# Designing a minibinder for the J domain of rsp1

The target is the J domain of the DnaJ-related protein rsp1 from Schizosaccharomyces pombe.

Target sequence: DYYTILGAESTSSYVEIRQQYLKLVLRYHPDRNPGREAEVLPQFQLIQKAHEVLKDPKLRELFDQRR

Starting minibinder sequence: MSLAEQIVIEMIKTVEKVPEKKARDKALKTLNEMLGRIIEDLNKKENRDFVKKKARELIEFIANNPAFSKYASLLKVLGDLLIDTVDEIEAKLQ

The two are predicted to dock like this:
Amino acid sequence: DYYTILGAESTSSYVEIRQQYLKLVLRYHPDRNPGREAEVLPQFQLIQKAHEVLKDPKLRELFDQRR
Amino acid sequence: MSLAEQIVIEMIKTVEKVPEKKARDKALKTLNEMLGRIIEDLNKKENRDFVKKKARELIEFIANNPAFSKYASLLKVLGDLLIDTVDEIEAKLQ
Repeated sequence: DYYTILGAESTSSYVEIRQQYLKLVLRYHPDRNPGREAEVLPQFQLIQKAHEVLKDPKLRELFDQRR
Repeated sequence: MSLAEQIVIEMIKTVEKVPEKKARDKALKTLNEMLGRIIEDLNKKENRDFVKKKARELIEFIANNPAFSKYASLLKVLGDLLIDTVDEIEAKLQ
């Protein structure tokens, strides 16, 4: 569930989704985790995918319809 | 503090870690100019256009300059997020 991955709600505004994404990027981006790049990369990739879907109005609507 | 301001401030903090002075100073100048326009008013189209144009130029400058290689991926994520943030403001005003 992409909302769970971002720590957001299905009712979250786009601003709230971007705020959550920024927070998680700063925590899990490999460049912010030297020596732990391989450890954080799977979570970071999930965060990127969740943001990619939820930032796009068409993709978000499709995801909301299927869940 | 607005999300656009937060993103630019994080970019500034990241660029400050770049050791090469010439590349660092050029990137910081652009980021400070963008920050000034964000603080002024993103309801003005002129300021949104300036910020997006400079963000795209900065992303390309960083991608093509080895001085940023350690930070380039993070800076691209932040720059793209800034552009997305400005685009949402523009969509709401239409």

Every structure and every effect on binding described here is a computer prediction, not a measurement.

## Helices 1 and 4 around the target's R18 and Y21

The first substitution is L3G. In helix 1 of the binder, L3 rests against the target's R18 and Q19. With L3G, the binder likely ranks below the starting design. G3 makes no lasting contact, and the binder's E88 loses its packing against R18, although its D84 gains a hydrogen bond to target Y14. Glycine probably costs both contact surface and helix stability, and L3 stays.

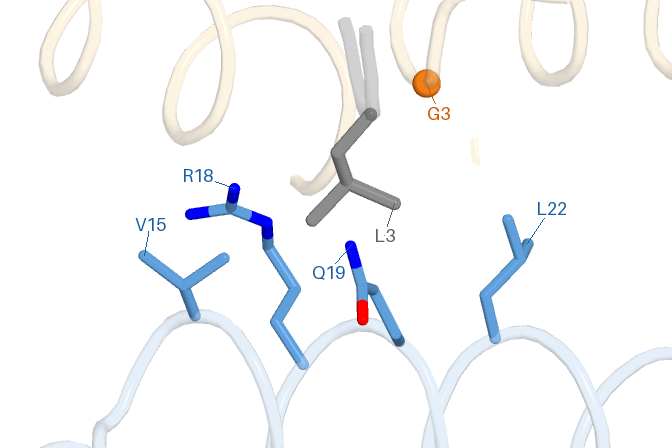
L3G is shown near target V15, R18, Q19 and L22, with the old side chain in gray, the new residue in orange and target residues in blue. In every panel, a dashed line is a polar contact in that particular model; some don't hold up in repeat predictions, and the text doesn't count them.

L81W enlarges a leucine in binder helix 4 that sits among the target's R18, Y21 and L22. For this variant, predicted affinity falls sharply relative to the starting design. The binder can no longer be placed reliably, so its new contacts are unknown. A reasonable inference is that tryptophan is too large for the space leucine fills.

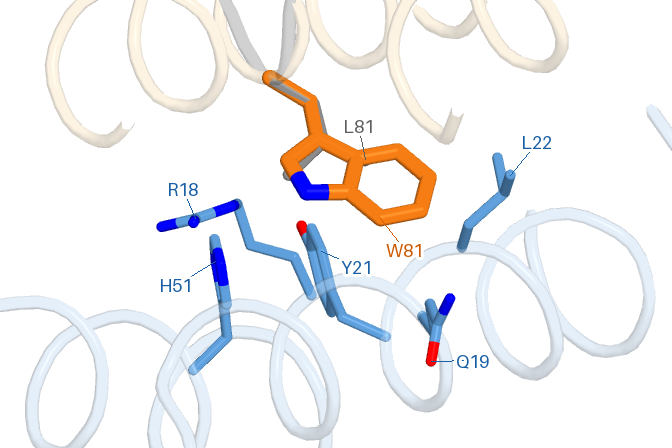
L81W is overlaid on the earlier design's pose beside target R18, Y21 and L22.

E88D shortens a helix 4 side chain that lies against target R18 and forms a salt bridge with it. Modelling suggests essentially unchanged binding. D88 keeps both interactions, presumably because the flexible arginine can reach either acid. The design retains E88.

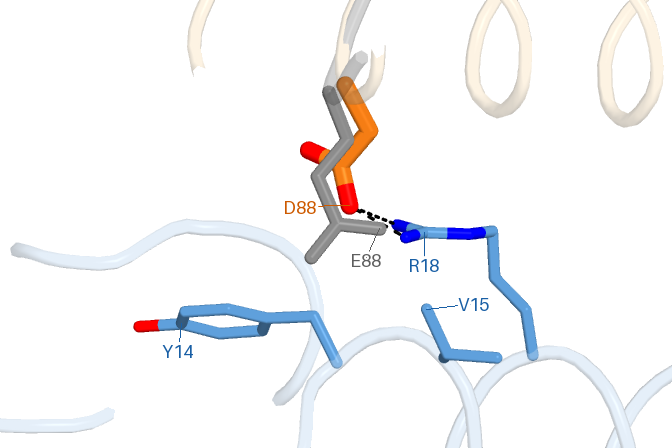
E88D is shown with target Y14, V15 and R18.

L3K+D84T changes the binder leucine beside target R18 and Q19, together with the aspartate that pairs with target K55. In comparison to the starting design, this variant shows a large loss of predicted affinity. No dependable binding arrangement emerges. Lysine may be repelled by R18, and threonine cannot form the salt bridge, but the two effects cannot be separated here.

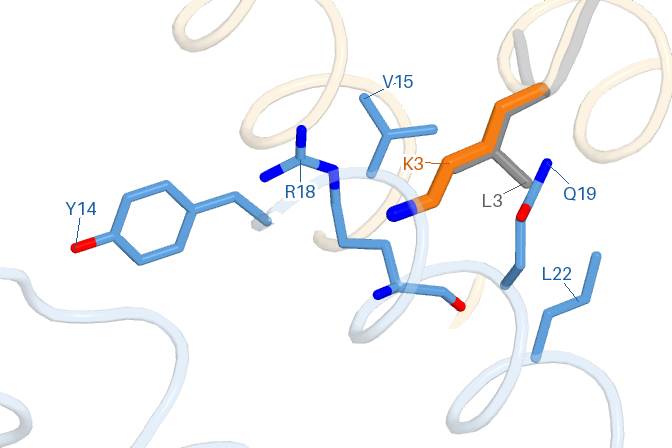
L3K is superimposed on the earlier design's pose near target R18, Q19 and L22.

V77F puts an aromatic ring in place of the binder valine that touches target Y21 and V25. With V77F, the binder likely ranks far below the starting design. Its position on the target becomes uncertain. The surfaces probably approach too closely here to accommodate phenylalanine.

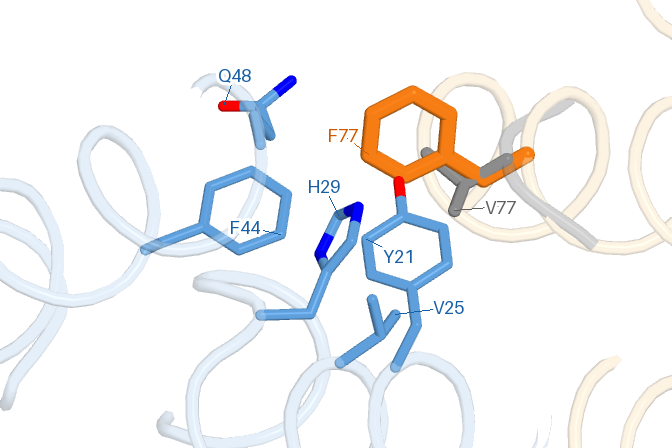
V77F is shown among target Y21, V25, H29, F44 and Q48.

T85D adds an acid to helix 4, where the binder's threonine only grazes target R18. For the T85D variant, predicted affinity rises greatly over the starting design. D85 lies against R18 and forms a salt bridge with it. The likely explanation is that the arginine's broad, positively charged end can engage another carboxylate alongside the binder's E88. This variant becomes the best design so far, and T85D is carried forward.

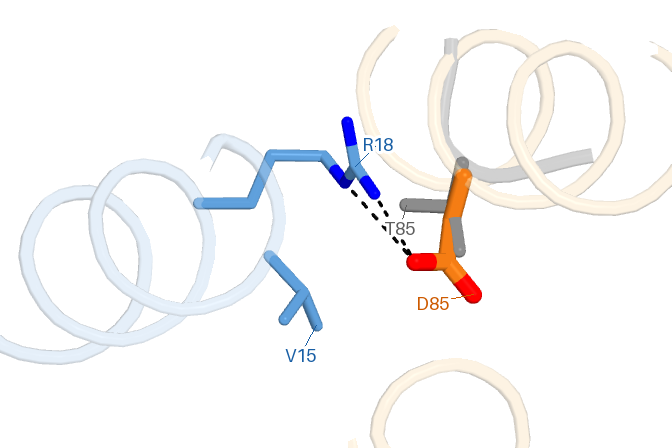
T85D is shown beside target V15 and R18.

## The nonpolar side chains of helices 1 and 4

L81G removes the binder side chain nestled among target R18, Y21 and L22. The calculation suggests much poorer binding than for the best design so far. The complex has no well-defined arrangement, plausibly because glycine leaves a cavity and loosens the helix. Together with L81W, this points to a site suited to a medium-sized nonpolar residue.

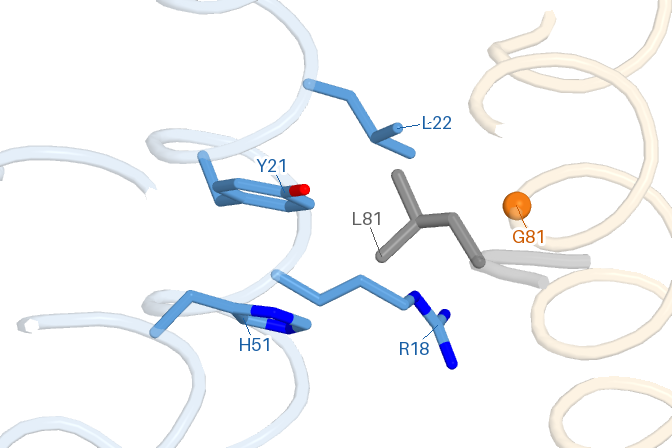
L81G is shown with target R18, Y21, L22 and H51.

L74A+E88R alters both ends of the contact surface on helix 4. The binder's L74 touches target H29, D31 and R32, with backbone hydrogen bonds to H29 and D31, while its E88 pairs with target R18. In comparison to the best design so far, the variant shows a large loss of computed affinity. Its contacts cannot be assigned reliably. Alanine offers less surface and arginine would bring positive charge toward R18, so either or both could be responsible.

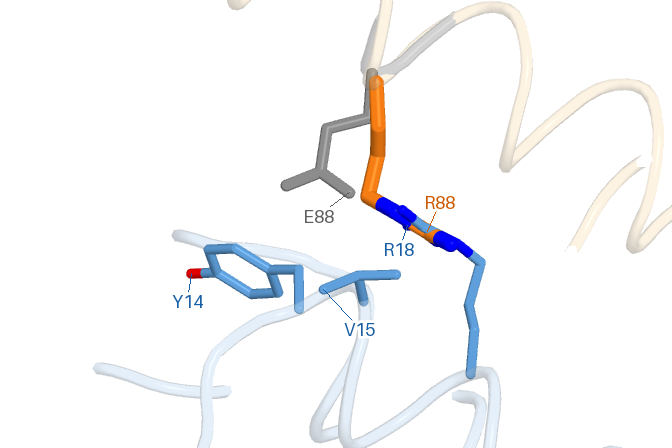
E88R is overlaid on the earlier design's pose near target Y14, V15 and R18.

L3W places a large ring where the binder's leucine meets target R18 and Q19. With L3W, the binder likely ranks far below the best design so far. The model finds no convincing placement, perhaps because of crowding. Leucine is thus preferred to both a much smaller and a much larger residue here.

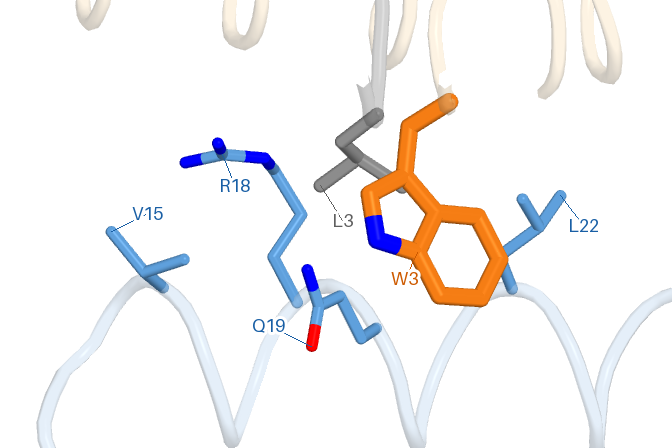
L3W is shown with target V15, R18, Q19 and L22.

I7L moves the branch point of a helix 1 side chain that contacts target L22. For this variant, predicted affinity falls relative to the best design so far. L7 still touches L22, so the contacts alone do not explain the loss. Isoleucine's shape may simply fit better, and it stays.

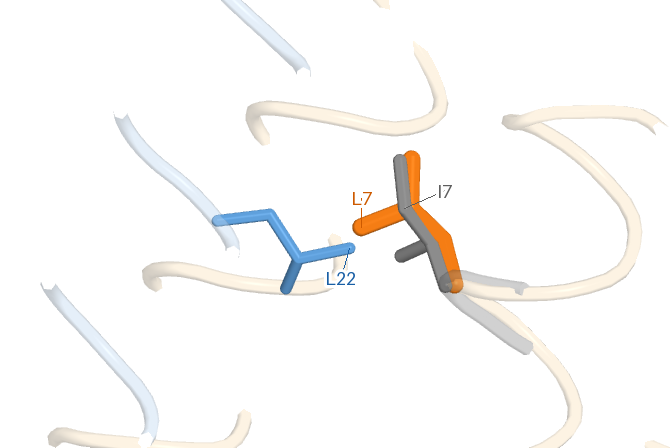
I7L is shown next to target L22.

L74N+V77E puts polar groups in place of the binder leucine beside target H29, D31 and R32 and the valine beside target Y21 and V25. Modelling suggests far poorer binding than for the best design so far. No trustworthy complex results. Burying a charge against V25 would probably be costly, as would losing leucine's nonpolar surface, but neither substitution is tested alone.

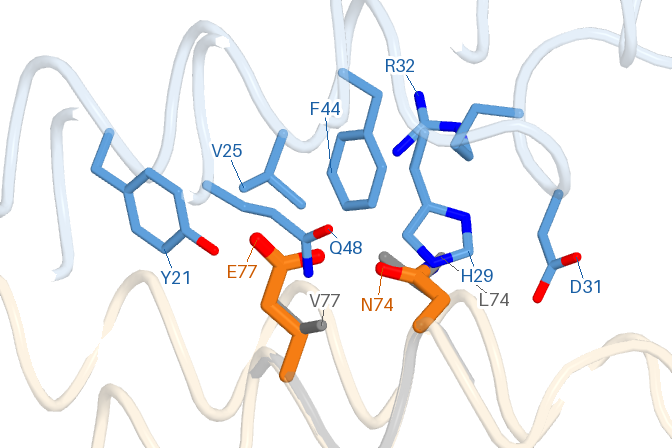
L74N+V77E is superimposed on the earlier design's pose with target Y21, V25, H29, D31 and R32.

## The acidic patch facing the target's R18 and K55

D84Q+E88Q neutralizes the binder acids that form salt bridges with target K55 and R18, respectively. In comparison to the best design so far, this variant shows no appreciable change in predicted affinity. Q84 lies against R18 and K55, while Q88 touches R18 and hydrogen bonds to it. These contacts may compensate for the lost charges, especially with the binder's D85 still present. Neither substitution is kept.

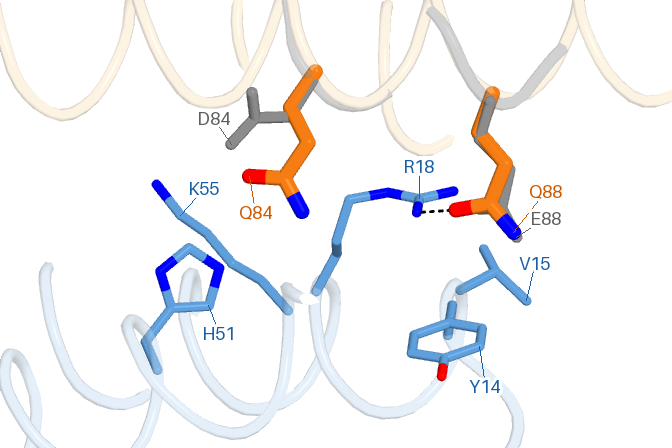
D84Q+E88Q is shown with target Y14, V15, R18, H51 and K55.

D85Y replaces the binder aspartate that contacts target R18 and pairs with its charge. With D85Y, the binder likely ranks far below the best design so far. Tyrosine still leans on R18, but the salt bridge is gone. Since threonine and tyrosine both fare much worse than aspartate, negative charge appears to be what matters at position 85.

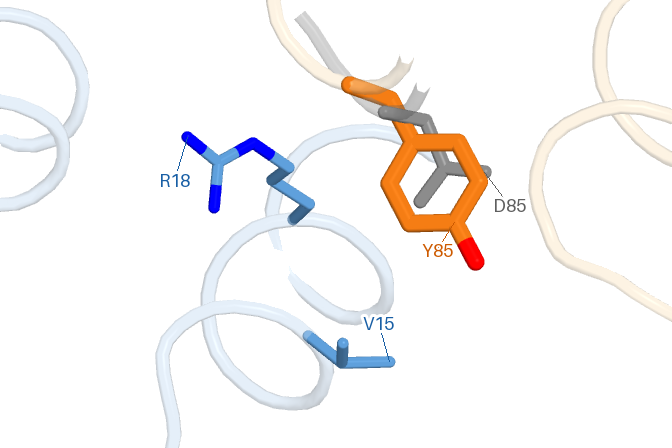
D85Y is shown beside target V15 and R18.

## Around the target's H29, D31 and R32

E10L changes a helix 1 glutamate that, in the best design so far, touches target L26 and forms a salt bridge with target R32. For the E10L variant, predicted affinity falls steeply. The binding geometry is left unresolved. Although leucine might seem a natural neighbour for L26, it cannot pair with R32, which probably accounts for the loss.

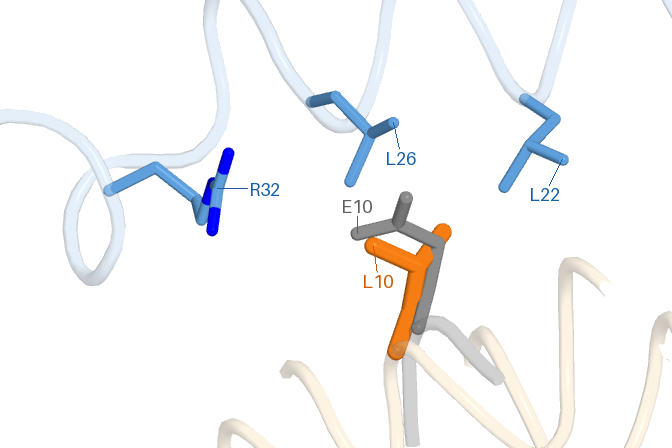
E10L is shown with target L22, L26 and R32.

L74T shortens the binder leucine that lies across target H29, D31 and R32. The calculation suggests much poorer binding than for the best design so far. T74 keeps only its packing against H29 and the backbone hydrogen bond to D31, and the binder's E10 loses its salt bridge with R32. Leucine may therefore both cover this patch and hold R32 within reach of E10.

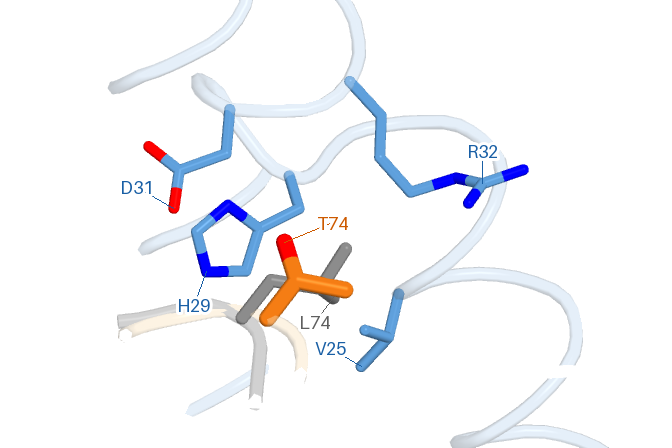
L74T is shown among target V25, H29, D31 and R32.

K70R+V77T changes a binder loop lysine that just brushes target D31, along with the valine against target Y21 and V25. In comparison to the best design so far, the variant shows a gain in predicted affinity. R70 hydrogen bonds to the backbone of D31, and T77 sits against target V25 and H29. Arginine may help anchor the loop, while threonine preserves roughly valine's size and branching. Neither can be credited alone, and both are carried forward.

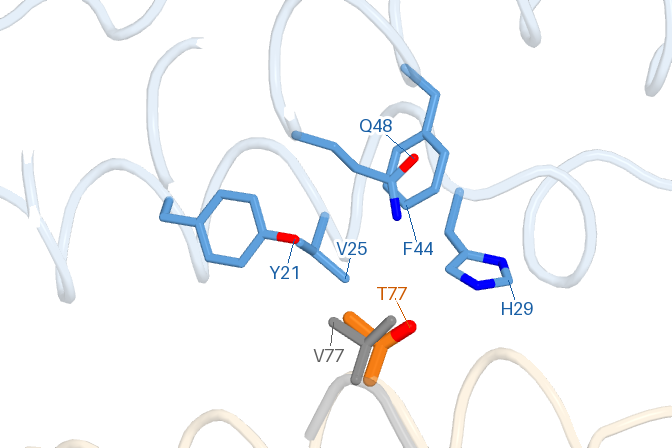
V77T is shown with target Y21, V25, H29, F44 and Q48.

## Helices 2 and 3, behind the interface

K54S replaces a lysine in binder helix 3 that has no persistent contact with the target. With K54S, the binder likely ranks alongside the best design so far. Serine makes no lasting contact either, consistent with a position that has little say in binding. K54 is retained.

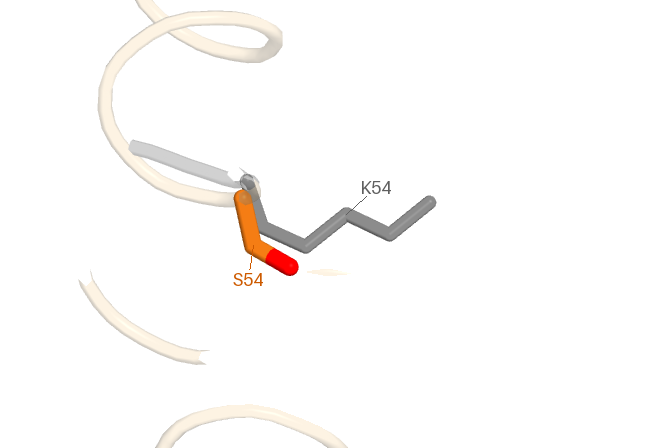
K54S is shown with no target residue close enough to draw.

I39K puts a charge in binder helix 2, where the isoleucine likewise has no stable contact with the target. For the I39K variant, predicted affinity rises relative to the best design so far. K39 itself does not engage the target, but the binder's R70 now also rests against target D31. The effect may be indirect, through overall charge or a small shift in the fold, but the contacts do not establish a cause. I39K is kept.

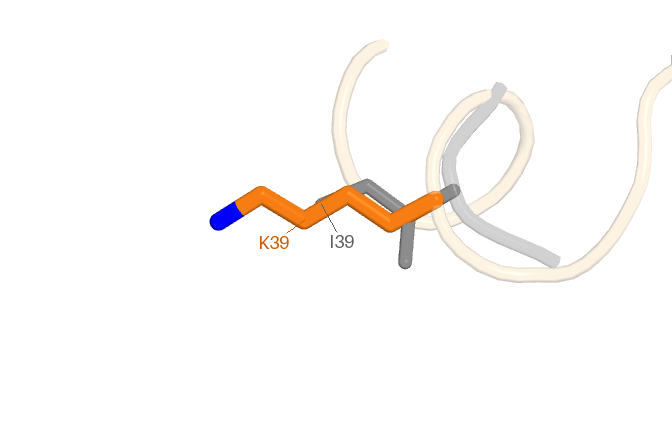
I39K is shown with no target residue near enough to appear.

## The whole interface

The best design overall carries I39K+K70R+V77T+T85D. It is predicted to bind far better than the starting design, and its interface is modelled with confidence.

Final sequence: MSLAEQIVIEMIKTVEKVPEKKARDKALKTLNEMLGRIKEDLNKKENRDFVKKKARELIEFIANNPAFSRYASLLKTLGDLLIDDVDEIEAKLQ

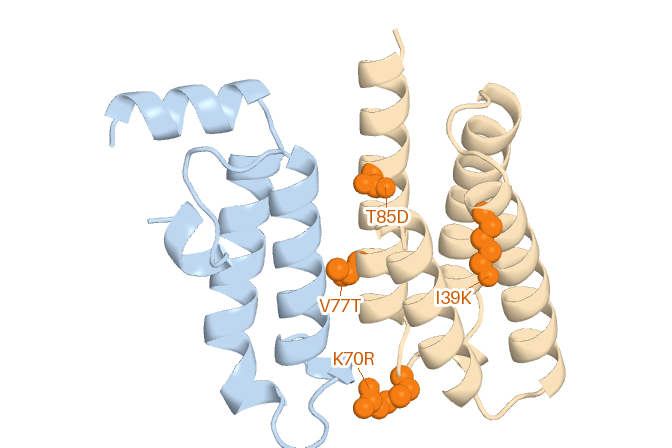
The final complex is shown with the target in pale blue, the binder in pale orange and the side chains that differ from the start as orange spheres.

The predictions favor a binder that covers the target's Y21, L22 and V25 with closely fitting side chains of moderate size. That means leucine at binder positions 3 and 81, isoleucine at 7 and a small branched residue, valine or threonine, at 77. Leucine at 74 extends this surface over target H29, D31 and R32, next to a hydrogen bond from binder S73 to H29.

Around this core, they favor complementary charges, most clearly binder D85 facing target R18 and binder E10 facing target R32. The binder's R70 forms a salt bridge with target D31 in the final model, although its separate contribution is unknown. Binder positions 84 and 88 are more forgiving and accept glutamine together, while lysine is preferred to isoleucine at 39, away from the interface.

The predictions argue against large aromatic residues at binder positions 3, 77 and 81, glycine at 3 or 81, a shorter side chain at 74 and loss of the acid at 10 or 85. Positive charge near target R18 and negative charge at binder position 77 also look unfavorable, though that evidence comes only from paired substitutions.